Shaping an antibody Fv against the KorC repressor

A protein surface rich in loops poses a mixed chemical problem. Its nonpolar side chains favor burial, but any charge or peptide group buried with them gives up water and needs a new partner. Here that problem was posed to an antibody Fv by the KorC repressor protein of Halopseudomonas xinjiangensis, or possibly one domain of it.

Target sequence: MEIPPPYTPKQAYVPTVSLLPYDGGWQAPDREAVRAVLTKAKLDPRLASDFLGVSRKEVNRWTTGEGDVPFACWALLCWRAGVGFTEVWW

Starting Fv: VH: EVQLVQSGPEVKKPGASIKVSCRASGYTFTDYATTWVRQAPGQGLEWMGWISLSIFSRNSAQKFQGRVTMTTDTSTSTAYMEVRSLRSDDTAVYYCARMAVGARGANEPVYWGQGTLVTVSS VL: DIVMTQSPLSLPVTLGQPASISCRSSRGPRSRFGKISVNWFQQRPGQSPRRLIHNVSNRDSGVPDRFSGSGSRTDFTLKISRVEAEDVGVYYCMQTLNFTLTFGQGTKVEIK

In silico complex, binder last:
């Protein structure tokens, strides 16, 4: 009987430019950061679309890199995931 | 009591890599960022980068982007900093430090490790 | 990136006399919330750095009151009102804005 190998997830890191204020040089995160924040927030694309009030197709564009997540959507996702805009880093 | 204990001194040849460890105790490791600062002999302090599990982010000084990697092991409360493609001018004491308290505080290194001397020579 | 430039880089002083160290930032290190996170560190020979002053002028706990910080906009100063033998070492200013940390070059204080 073979025991499955232990799962060792790689820790995803959010780019610091995506944590800047919108008017302070903000840049949208790449698809890997979007996927990581969605996972941390415990949201799949359907749940994310419900949470944000956008279409599932739009969320899928962010996760594939076909479109950039808007700042306000990204801020809400970060808030839900515990990755927040704080004075500590500004 | 907050403590940061670093790995011991090392001698490396040019082209090699070095991974310095920094074991934290006396605080909740995942609540704070760890920063890395180096000091070449007779020279000043040079910020290398930081890694934070509280916001799942890391940043490096532009000079080091591409050859410095910072990681953590939460099971041992240990931060790591790796420098690849070492050159003789990477000879320095490497410090880890915990950043200041609280989300409303500044991102200042307040608690420092003892330093790790890395000597790069042929 | 904000560059922090210290002067002088070497400061020989007589015991009991004042010392003054200047630090200039290449642009204002003021956050959007009005906070100026400019800090002063002391590094005694053979030791790790120690923070003395945070947020321009606030002394850390246990730092003697002969140390004071001041400044605004881009010009910042650390003063030692009367230098003691234990004050020998290198002093650094440092700023933290936009997820980066930048040190000045250091000012070596020594007794002449």
């Amino acid at each position: 009987m073979e025991i499955p190998p232990p799962y060792t997830p790689k820790q995803a890191y959010v780019p610091t430019v995506s944590l800047l204020p919108y008017d302070g040089g903000w840049q949208a995160p790449d698809r890997e950061a979007v996927r990581a924040v969605l996972t941390k927030a415990k949201l799949d694309p359907r749940l994310a679309s419900d949470f944000l009030g956008v279409s599932r197709k739009e969320v899928n564009r962010w996760t594939t890199g076909e479109g950039d997540v808007p700042f306000a959507c990204w801020a809400l996702l970060c808030w839900r995931a515990g990755v927040g805009f704080t004075e500590v880093w500004w | 009591e907050v403590q940061l204990v670093q790995s011991g001194p090392e001698v490396k040849k040019p082209g090699a890599s070095i991974k310095v460890s920094c074991r934290a105790s006396g605080y909740t490791f995942t609540d704070y960022a760890t920063t890395w600062v180096r000091q070449a002999p007779g020279q000043g302090l040079e910020w290398m980068g930081w890694i934070s599990l509280s916001i799942f982010s890391r940043n490096s000084a532009q000079k080091f982007q591409g050859r410095v990697t910072m990681t953590t092991d939460t099971s041992t409360s240990t931060a790591y900093m790796e420098v690849r493609s070492l050159r003789s001018d990477d000879t320095a004491v490497y410090y880890c430090a915990r950043m200041a308290v609280g989300a409303r505080g500044a991102n200042e290194p307040v608690y420092w490790g003892q330093g790790t001397l890395v000597t790069v020579s042929s | 990136d904000i560059v922090m430039t210290q002067s002088p880089l070497s400061l020989p002083v007589t015991l009991g006399q004042p010392a003054s160290i200047s630090c200039r930032s290449s642009r204002g290190p003021r956050s959007r919330f009005g906070k100026i996170s400019v800090n002063w560190f002391q590094q005694r020979p053979g030791q790790s750095p120690r923070r003395l002053i945070h947020n321009v002028s606030n002394r850390d706990s246990g730092v003697p009151d002969r140390f004071s910080g001041s400044g605004s906009r881009t010009d910042f100063t650390l003063k030692i009102s009367r230098v003691e033998a234990e004050d020998v070492g290198v002093y650094y200013c440092m700023q933290t804005l936009n997820f980066t940390l930048t040190f000045g070059q250091g000012t070596k204080v020594e007794i002449k």

All structures were computed, and every verdict on binding is a prediction from a modelled interface, not a measurement. Residues are numbered sequentially along each chain shown. Each mutant was made from, and compared with, the best design so far, called the parent. The first parent, the starting Fv, could not be placed reliably on the target.

1. The first mutant carried heavy-chain S57V and R58K in CDR-H2, where neither original residue had assignable contacts. Under these substitutions, the predicted interaction was essentially unaffected, and the parent was kept. Removing a hydroxyl and exchanging one cation for another left the binding mode as uncertain as before.

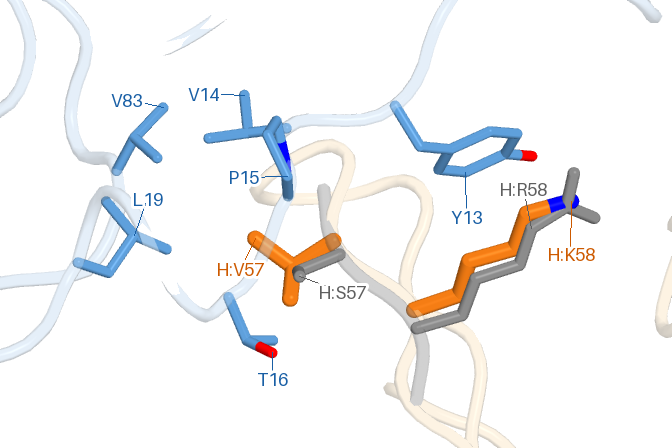
Heavy-chain S57V and R58K are shown near target Y13, V14 and T16, with old side chains gray, new ones orange and target residues blue. Dashes in these pictures mark polar contacts in a single prediction; the text follows the consensus of the predictions, so the two can differ.

2. Heavy-chain I55W in CDR-H2 was combined with heavy-chain P109R in CDR-H3, again with no reliable contacts to start from. Given this pair, the model expected greatly improved binding, and the mutant became the parent. Heavy-chain W55 lay against target V83, G84 and E87, while heavy-chain R109 made no lasting contact. A broad indole can cover the backbone exposed at a glycine and may have anchored the complex, although an indirect benefit from replacing the proline could not be excluded.

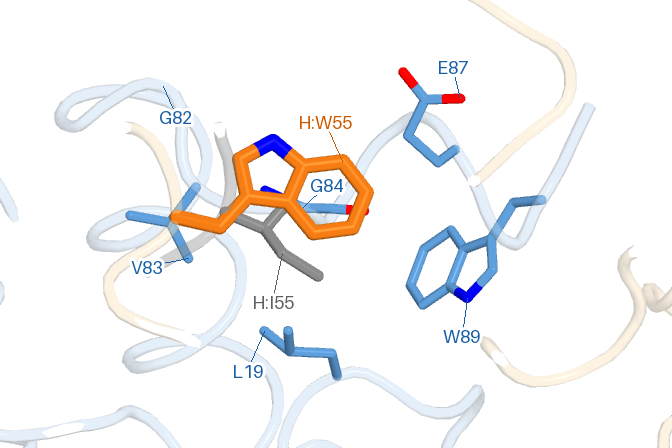
Heavy-chain I55W is shown with target V83, G84, E87 and their neighbors.

3. Heavy-chain F56L altered a CDR-H2 residue that packed against target A36 and K40 and shared a backbone hydrogen bond with target V14. The mutant was predicted to bind more tightly than the parent and replaced it. Leucine kept the same contacts, so these alone did not explain the gain. Possibly it fitted the helical surface more comfortably than a rigid ring.

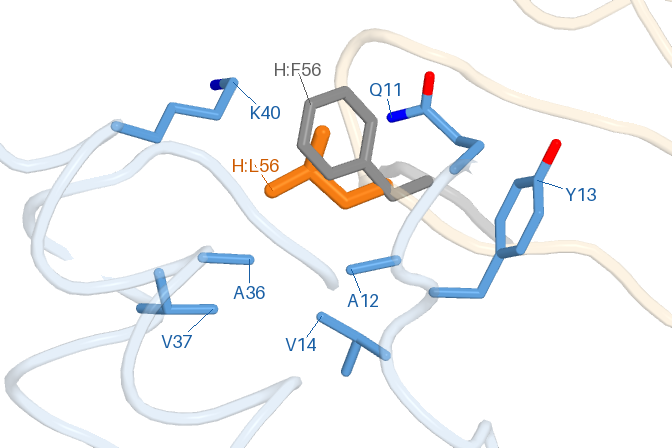
Heavy-chain F56L is shown with target V14, A36 and K40.

4. Heavy-chain L56R put a charge in place of that leucine, which touched the same target residues. The result was a large predicted loss of affinity, and the parent stood. The backbone bond to target V14 survived, but the packing against target A36 and K40 disappeared. The position probably needed a nonpolar side chain, which could lie along the lysine's hydrocarbon stem without being repelled by its charge.

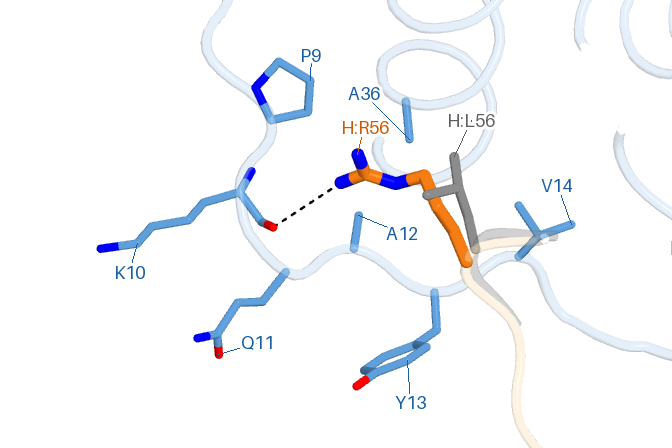
Heavy-chain L56R is shown with target Y13, V14 and A36.

5. Heavy-chain R58K was paired with light-chain N98D in CDR-L3. The original residues rested on target Y13 and L20, respectively. These substitutions were expected to leave affinity about intact, and neither was carried forward. Both contacts persisted, presumably because lysine, like arginine, can lay a long chain across a ring, and aspartate has nearly the shape of asparagine.

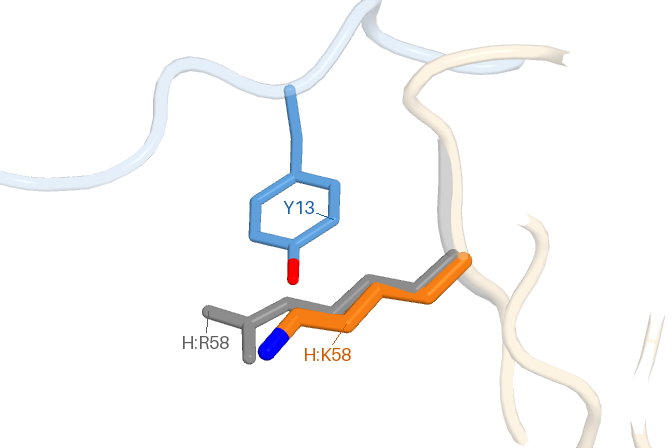
Heavy-chain R58K is shown beside target Y13.

6. Heavy-chain R58N shortened the residue on target Y13, and light-chain S31N replaced a CDR-L1 serine that touched target P21 and hydrogen-bonded to target D23. Together they made the modelled binding far worse, and the parent remained. Heavy-chain N58 only grazed target Y13 and T16. Light-chain N31 bonded instead to the backbone of target W89, and light-chain R32 and F33 also let go of target D23, the latter moving onto target W90. Either the shorter reach at the tyrosine or the release of the aspartate could have been responsible.

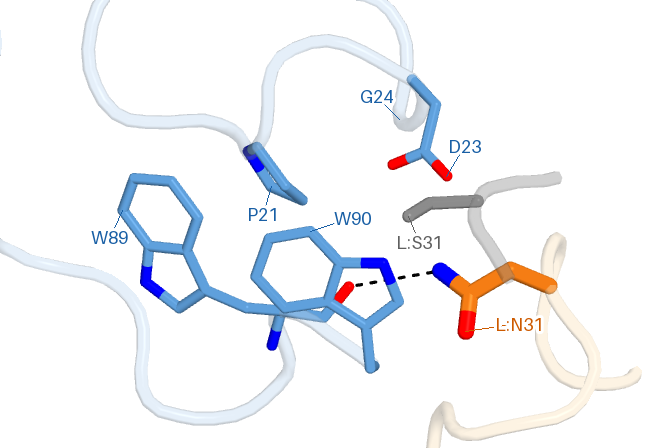
Light-chain S31N is shown with target P21, D23 and W89.

7. Light-chain G34I added a branched side chain to CDR-L1 where glycine had no stable contact. Under this substitution, the predicted interaction was little changed, and the parent was retained. The isoleucine did pack against target P21 and W89. Perhaps the gain in burial was offset by the loss of glycine's conformational freedom.

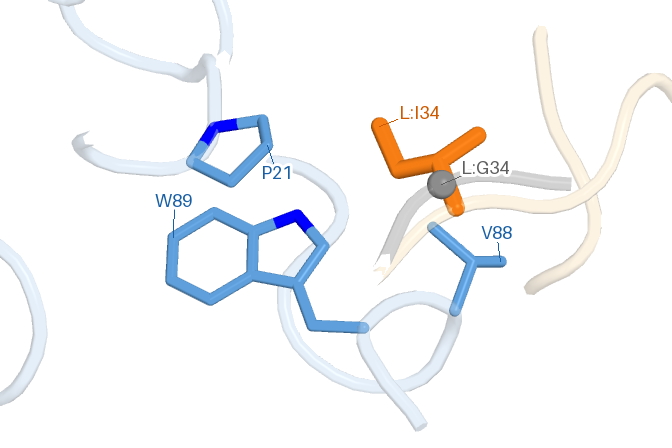
Light-chain G34I is shown with target P21, V88 and W89.

8. This mutant combined heavy-chain S54T with light-chain R30Y, S31A and N98D. In the parent, heavy-chain S54 bonded through its backbone to target K40, while light-chain R30 touched target G24 and G25, light-chain S31 held target P21 and D23, and light-chain N98 touched target L20. Given these changes, the model expected diminished binding, and the parent was kept. The threonine preserved its bond, the tyrosine covered target P21, G24 and V88, and the aspartate made only glancing contact. The alanine touched nothing steadily, and its neighbors again released target D23. Fresh packing on target W90 apparently did not compensate, although no single substitution could be blamed.

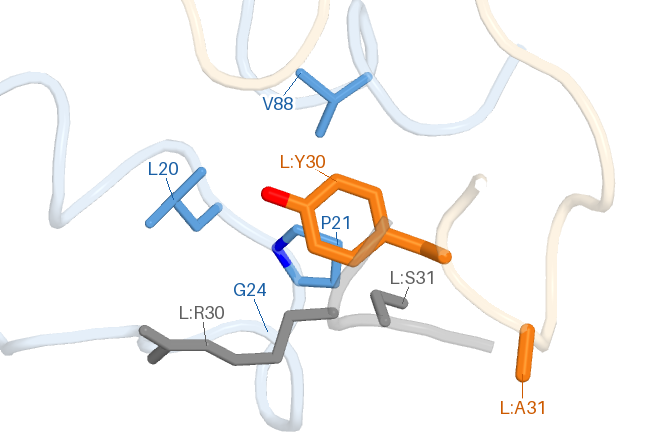
Light-chain R30Y and S31A are shown with target P21, G24 and V88, the old binder laid onto the new pose.

9. Heavy-chain L53F and S54D were joined by light-chain S31D and R32Y. The heavy-chain residues had met target K40, by a faint touch and a backbone bond respectively. Both light-chain residues had bonded to target D23, the arginine also forming a salt bridge. The mutant was predicted to bind far less tightly than the parent and was set aside. Heavy-chain D54 gained a salt bridge to target K40, and heavy-chain F53 brushed target Q11. However, light-chain D31 lost its contacts and light-chain Y32 lay on target P21. Removing a cation and adding an anion beside target D23 plausibly outweighed the new ion pair.

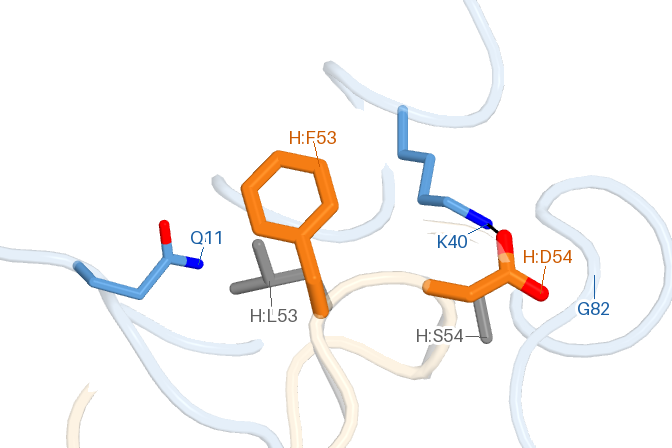
Heavy-chain S54D and L53F are shown with target Q11, K40 and G82.

10. Heavy-chain L56V, S57A and R58G were combined with light-chain G34D, at a glycine without steady contacts. The heavy-chain residues had engaged target V14, A36, K40 and Y13, with the serine bonding to the backbone of target V14. A predicted loss of affinity followed, leaving the parent in place. The valine no longer reached target A36, the alanine traded a hydrogen bond for packing, and the new glycine abandoned target Y13. The aspartate made only light contact, though its neighbors gained backbone bonds to target V88 and W90. Trimming CDR-H2 probably cost more than those bonds returned.

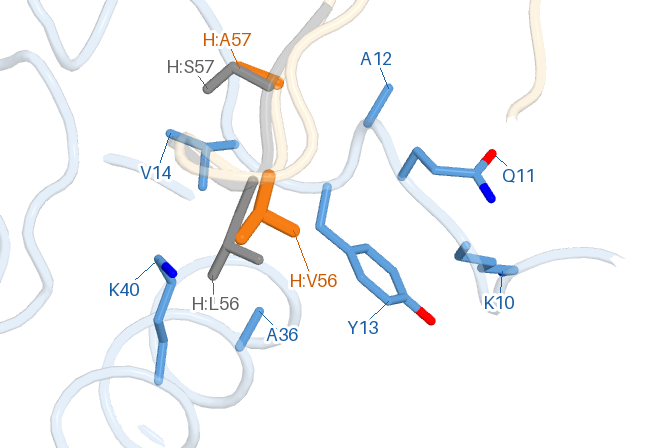
Heavy-chain L56V and S57A are shown with target V14, A36 and K40.

11. Heavy-chain L53F, L56D and R104F came with light-chain F33T. Heavy-chain L53 had brushed target K40, heavy-chain L56 had engaged target V14, A36 and K40, heavy-chain R104 in CDR-H3 had touched target F85, and light-chain F33 had touched target D23. The set was expected to lower affinity sharply and was not adopted. No trustworthy complex emerged, so contacts could not explain the result. A charge at heavy-chain position 56 was one suspect, given the earlier arginine.

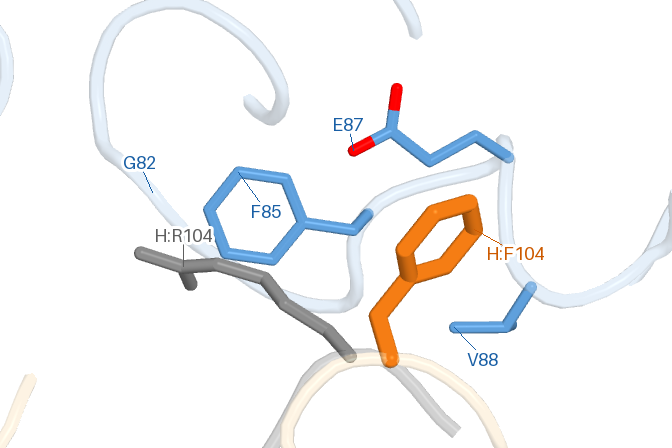
Heavy-chain R104F is shown near target F85 and E87, the mutant laid onto the earlier design's pose.

12. Heavy-chain G105S in CDR-H3 accompanied light-chain F33W, G34I and V38L in CDR-L1. Only the phenylalanine had a steady contact, with target D23. These substitutions made the modelled binding better, and this mutant became the parent. Heavy-chain S105 bonded to target E87 through both hydroxyl and backbone. Light-chain W33 packed against target P21 and W89, light-chain I34 touched target P21, and both made backbone bonds to target W90, while light-chain L38 remained out of contact. Further bonds linked heavy-chain G102 to target E87, heavy-chain R104 to target W90, and light-chain K35 to target V88. The two loops seemed to grip the target's C-terminal segment together. Since light-chain G34I alone had been neutral, the gain probably required one or more of its companions.

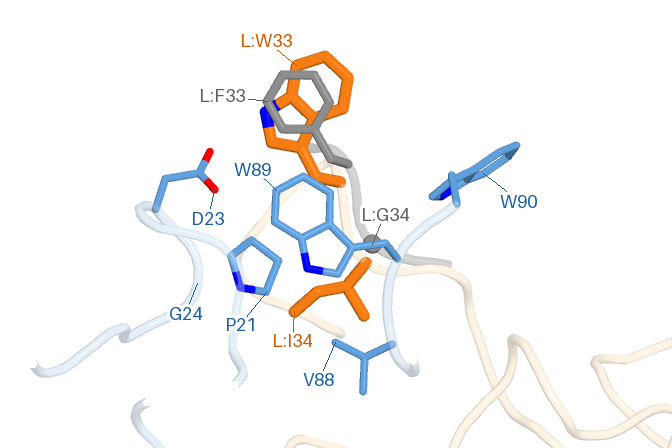
Light-chain F33W and G34I are shown with target P21, V88, W89 and W90.

13. Heavy-chain R104L and S105A removed polar side chains from CDR-H3. The arginine had packed against target T86 and E87 and bonded to the backbone of target E87, W89 and W90, while the serine had bonded to target E87. Under this pair, the predicted interaction was disfavored, and the parent stayed. Leucine retained only its contacts with target E87, which alanine scarcely reached. Heavy-chain G102 and light-chain K35 also lost their bonds. Nonpolar replacements probably left the target's carboxylate and carbonyls short of donors.

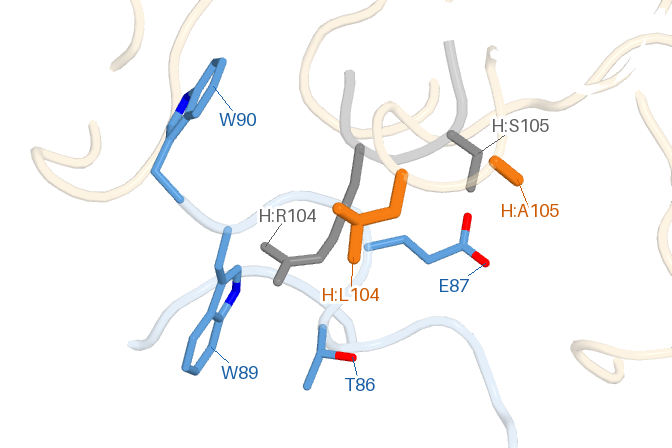
Heavy-chain R104L and S105A are shown with target T86, E87, W89 and W90.

14. Heavy-chain G102N changed a glycine whose backbone bonded to target E87. Light-chain F99Y added a hydroxyl to a CDR-L3 ring that packed against target T16, L19, L20, E87 and V88. Given both, the model expected weaker binding, and the parent was retained. The asparagine bonded to target E87 and the tyrosine to the backbone of target L19. Yet the ring left target E87 and V88, and heavy-chain W55, A103 and R104 all lost interactions with target E87. Either added group may have disturbed a close fit around the glutamate.

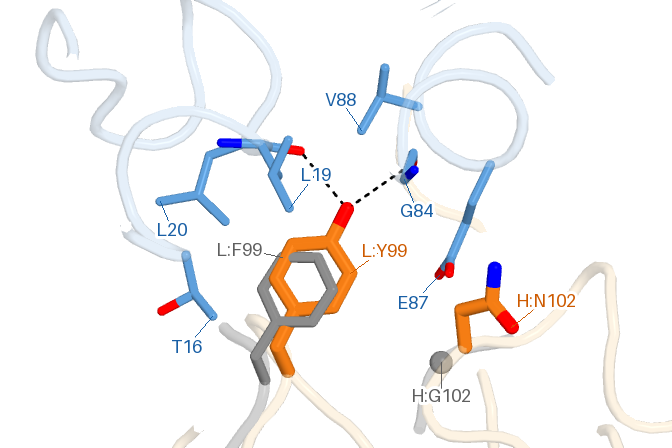
Light-chain F99Y and heavy-chain G102N are shown with target T16, L19, L20, E87 and V88.

15. Heavy-chain S52N, W55I, R104L and S105G were made together. The first position had no stable contact, the tryptophan covered target V83, G84 and E87, and the CDR-H3 pair bonded to target E87, with the arginine also reaching target W89 and W90. The mutant was predicted to bind much less tightly than the parent and was dropped. The isoleucine touched only target V83, the asparagine and glycine held nothing, and the leucine shifted its backbone bond to target T86. Heavy-chain G102 and A103 also released target E87. Losing both aromatic cover and hydrogen bonds there was the likely cause.

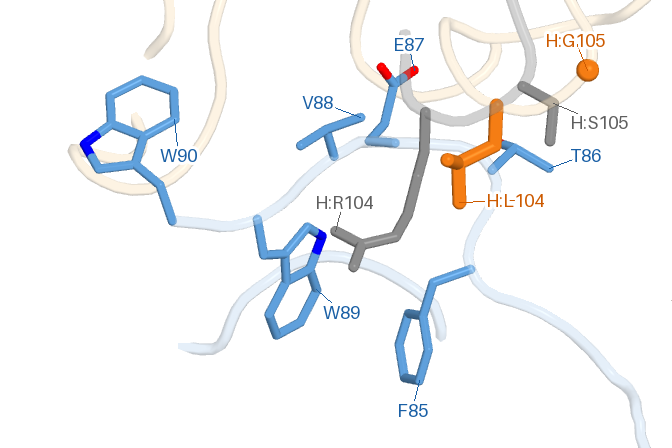
Heavy-chain R104L and S105G are shown with target T86, E87, W89 and W90.

The best design overall was mutant 12, carrying heavy-chain I55W, F56L, G105S and P109R and light-chain F33W, G34I and V38L. Its predicted binding far exceeded that of the starting Fv, and its interface was modelled with confidence.

Final Fv: VH: EVQLVQSGPEVKKPGASIKVSCRASGYTFTDYATTWVRQAPGQGLEWMGWISLSWLSRNSAQKFQGRVTMTTDTSTSTAYMEVRSLRSDDTAVYYCARMAVGARSANERVYWGQGTLVTVSS VL: DIVMTQSPLSLPVTLGQPASISCRSSRGPRSRWIKISLNWFQQRPGQSPRRLIHNVSNRDSGVPDRFSGSGSRTDFTLKISRVEAEDVGVYYCMQTLNFTLTFGQGTKVEIK

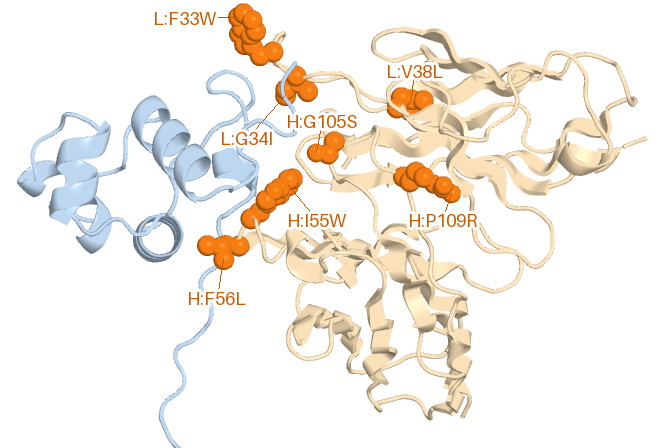
The final complex is shown with the target pale blue, the binder pale orange and side chains that differ from the start as orange spheres.

For this target, the predictions favored nonpolar packing alongside hydrogen bonds to exposed backbone. The preferred CDR-H2 had heavy-chain W55 over target V83 and G84, heavy-chain L56 against target A36 and K40, heavy-chain S57 bonding to target V14, and a long arginine or lysine at heavy-chain position 58 on target Y13. Target E87 was best served by the CDR-H3 backbone and the hydroxyl of heavy-chain S105, with heavy-chain R104 donating to the backbone of target W89 and W90. Light-chain F99 covered target T16, L19, L20 and V88, light-chain W33 and I34 covered target P21, and the small hydroxyl side chain of light-chain S31 held target D23.

The predictions most clearly disfavored arginine at heavy-chain position 56. Evidence from combined substitutions also argued against shrinking heavy-chain positions 55 to 58, replacing light-chain S31, placing an acid beside target D23, stripping donors from CDR-H3, and crowding target E87. New contacts did not ensure better predicted binding, especially when established ones were given up.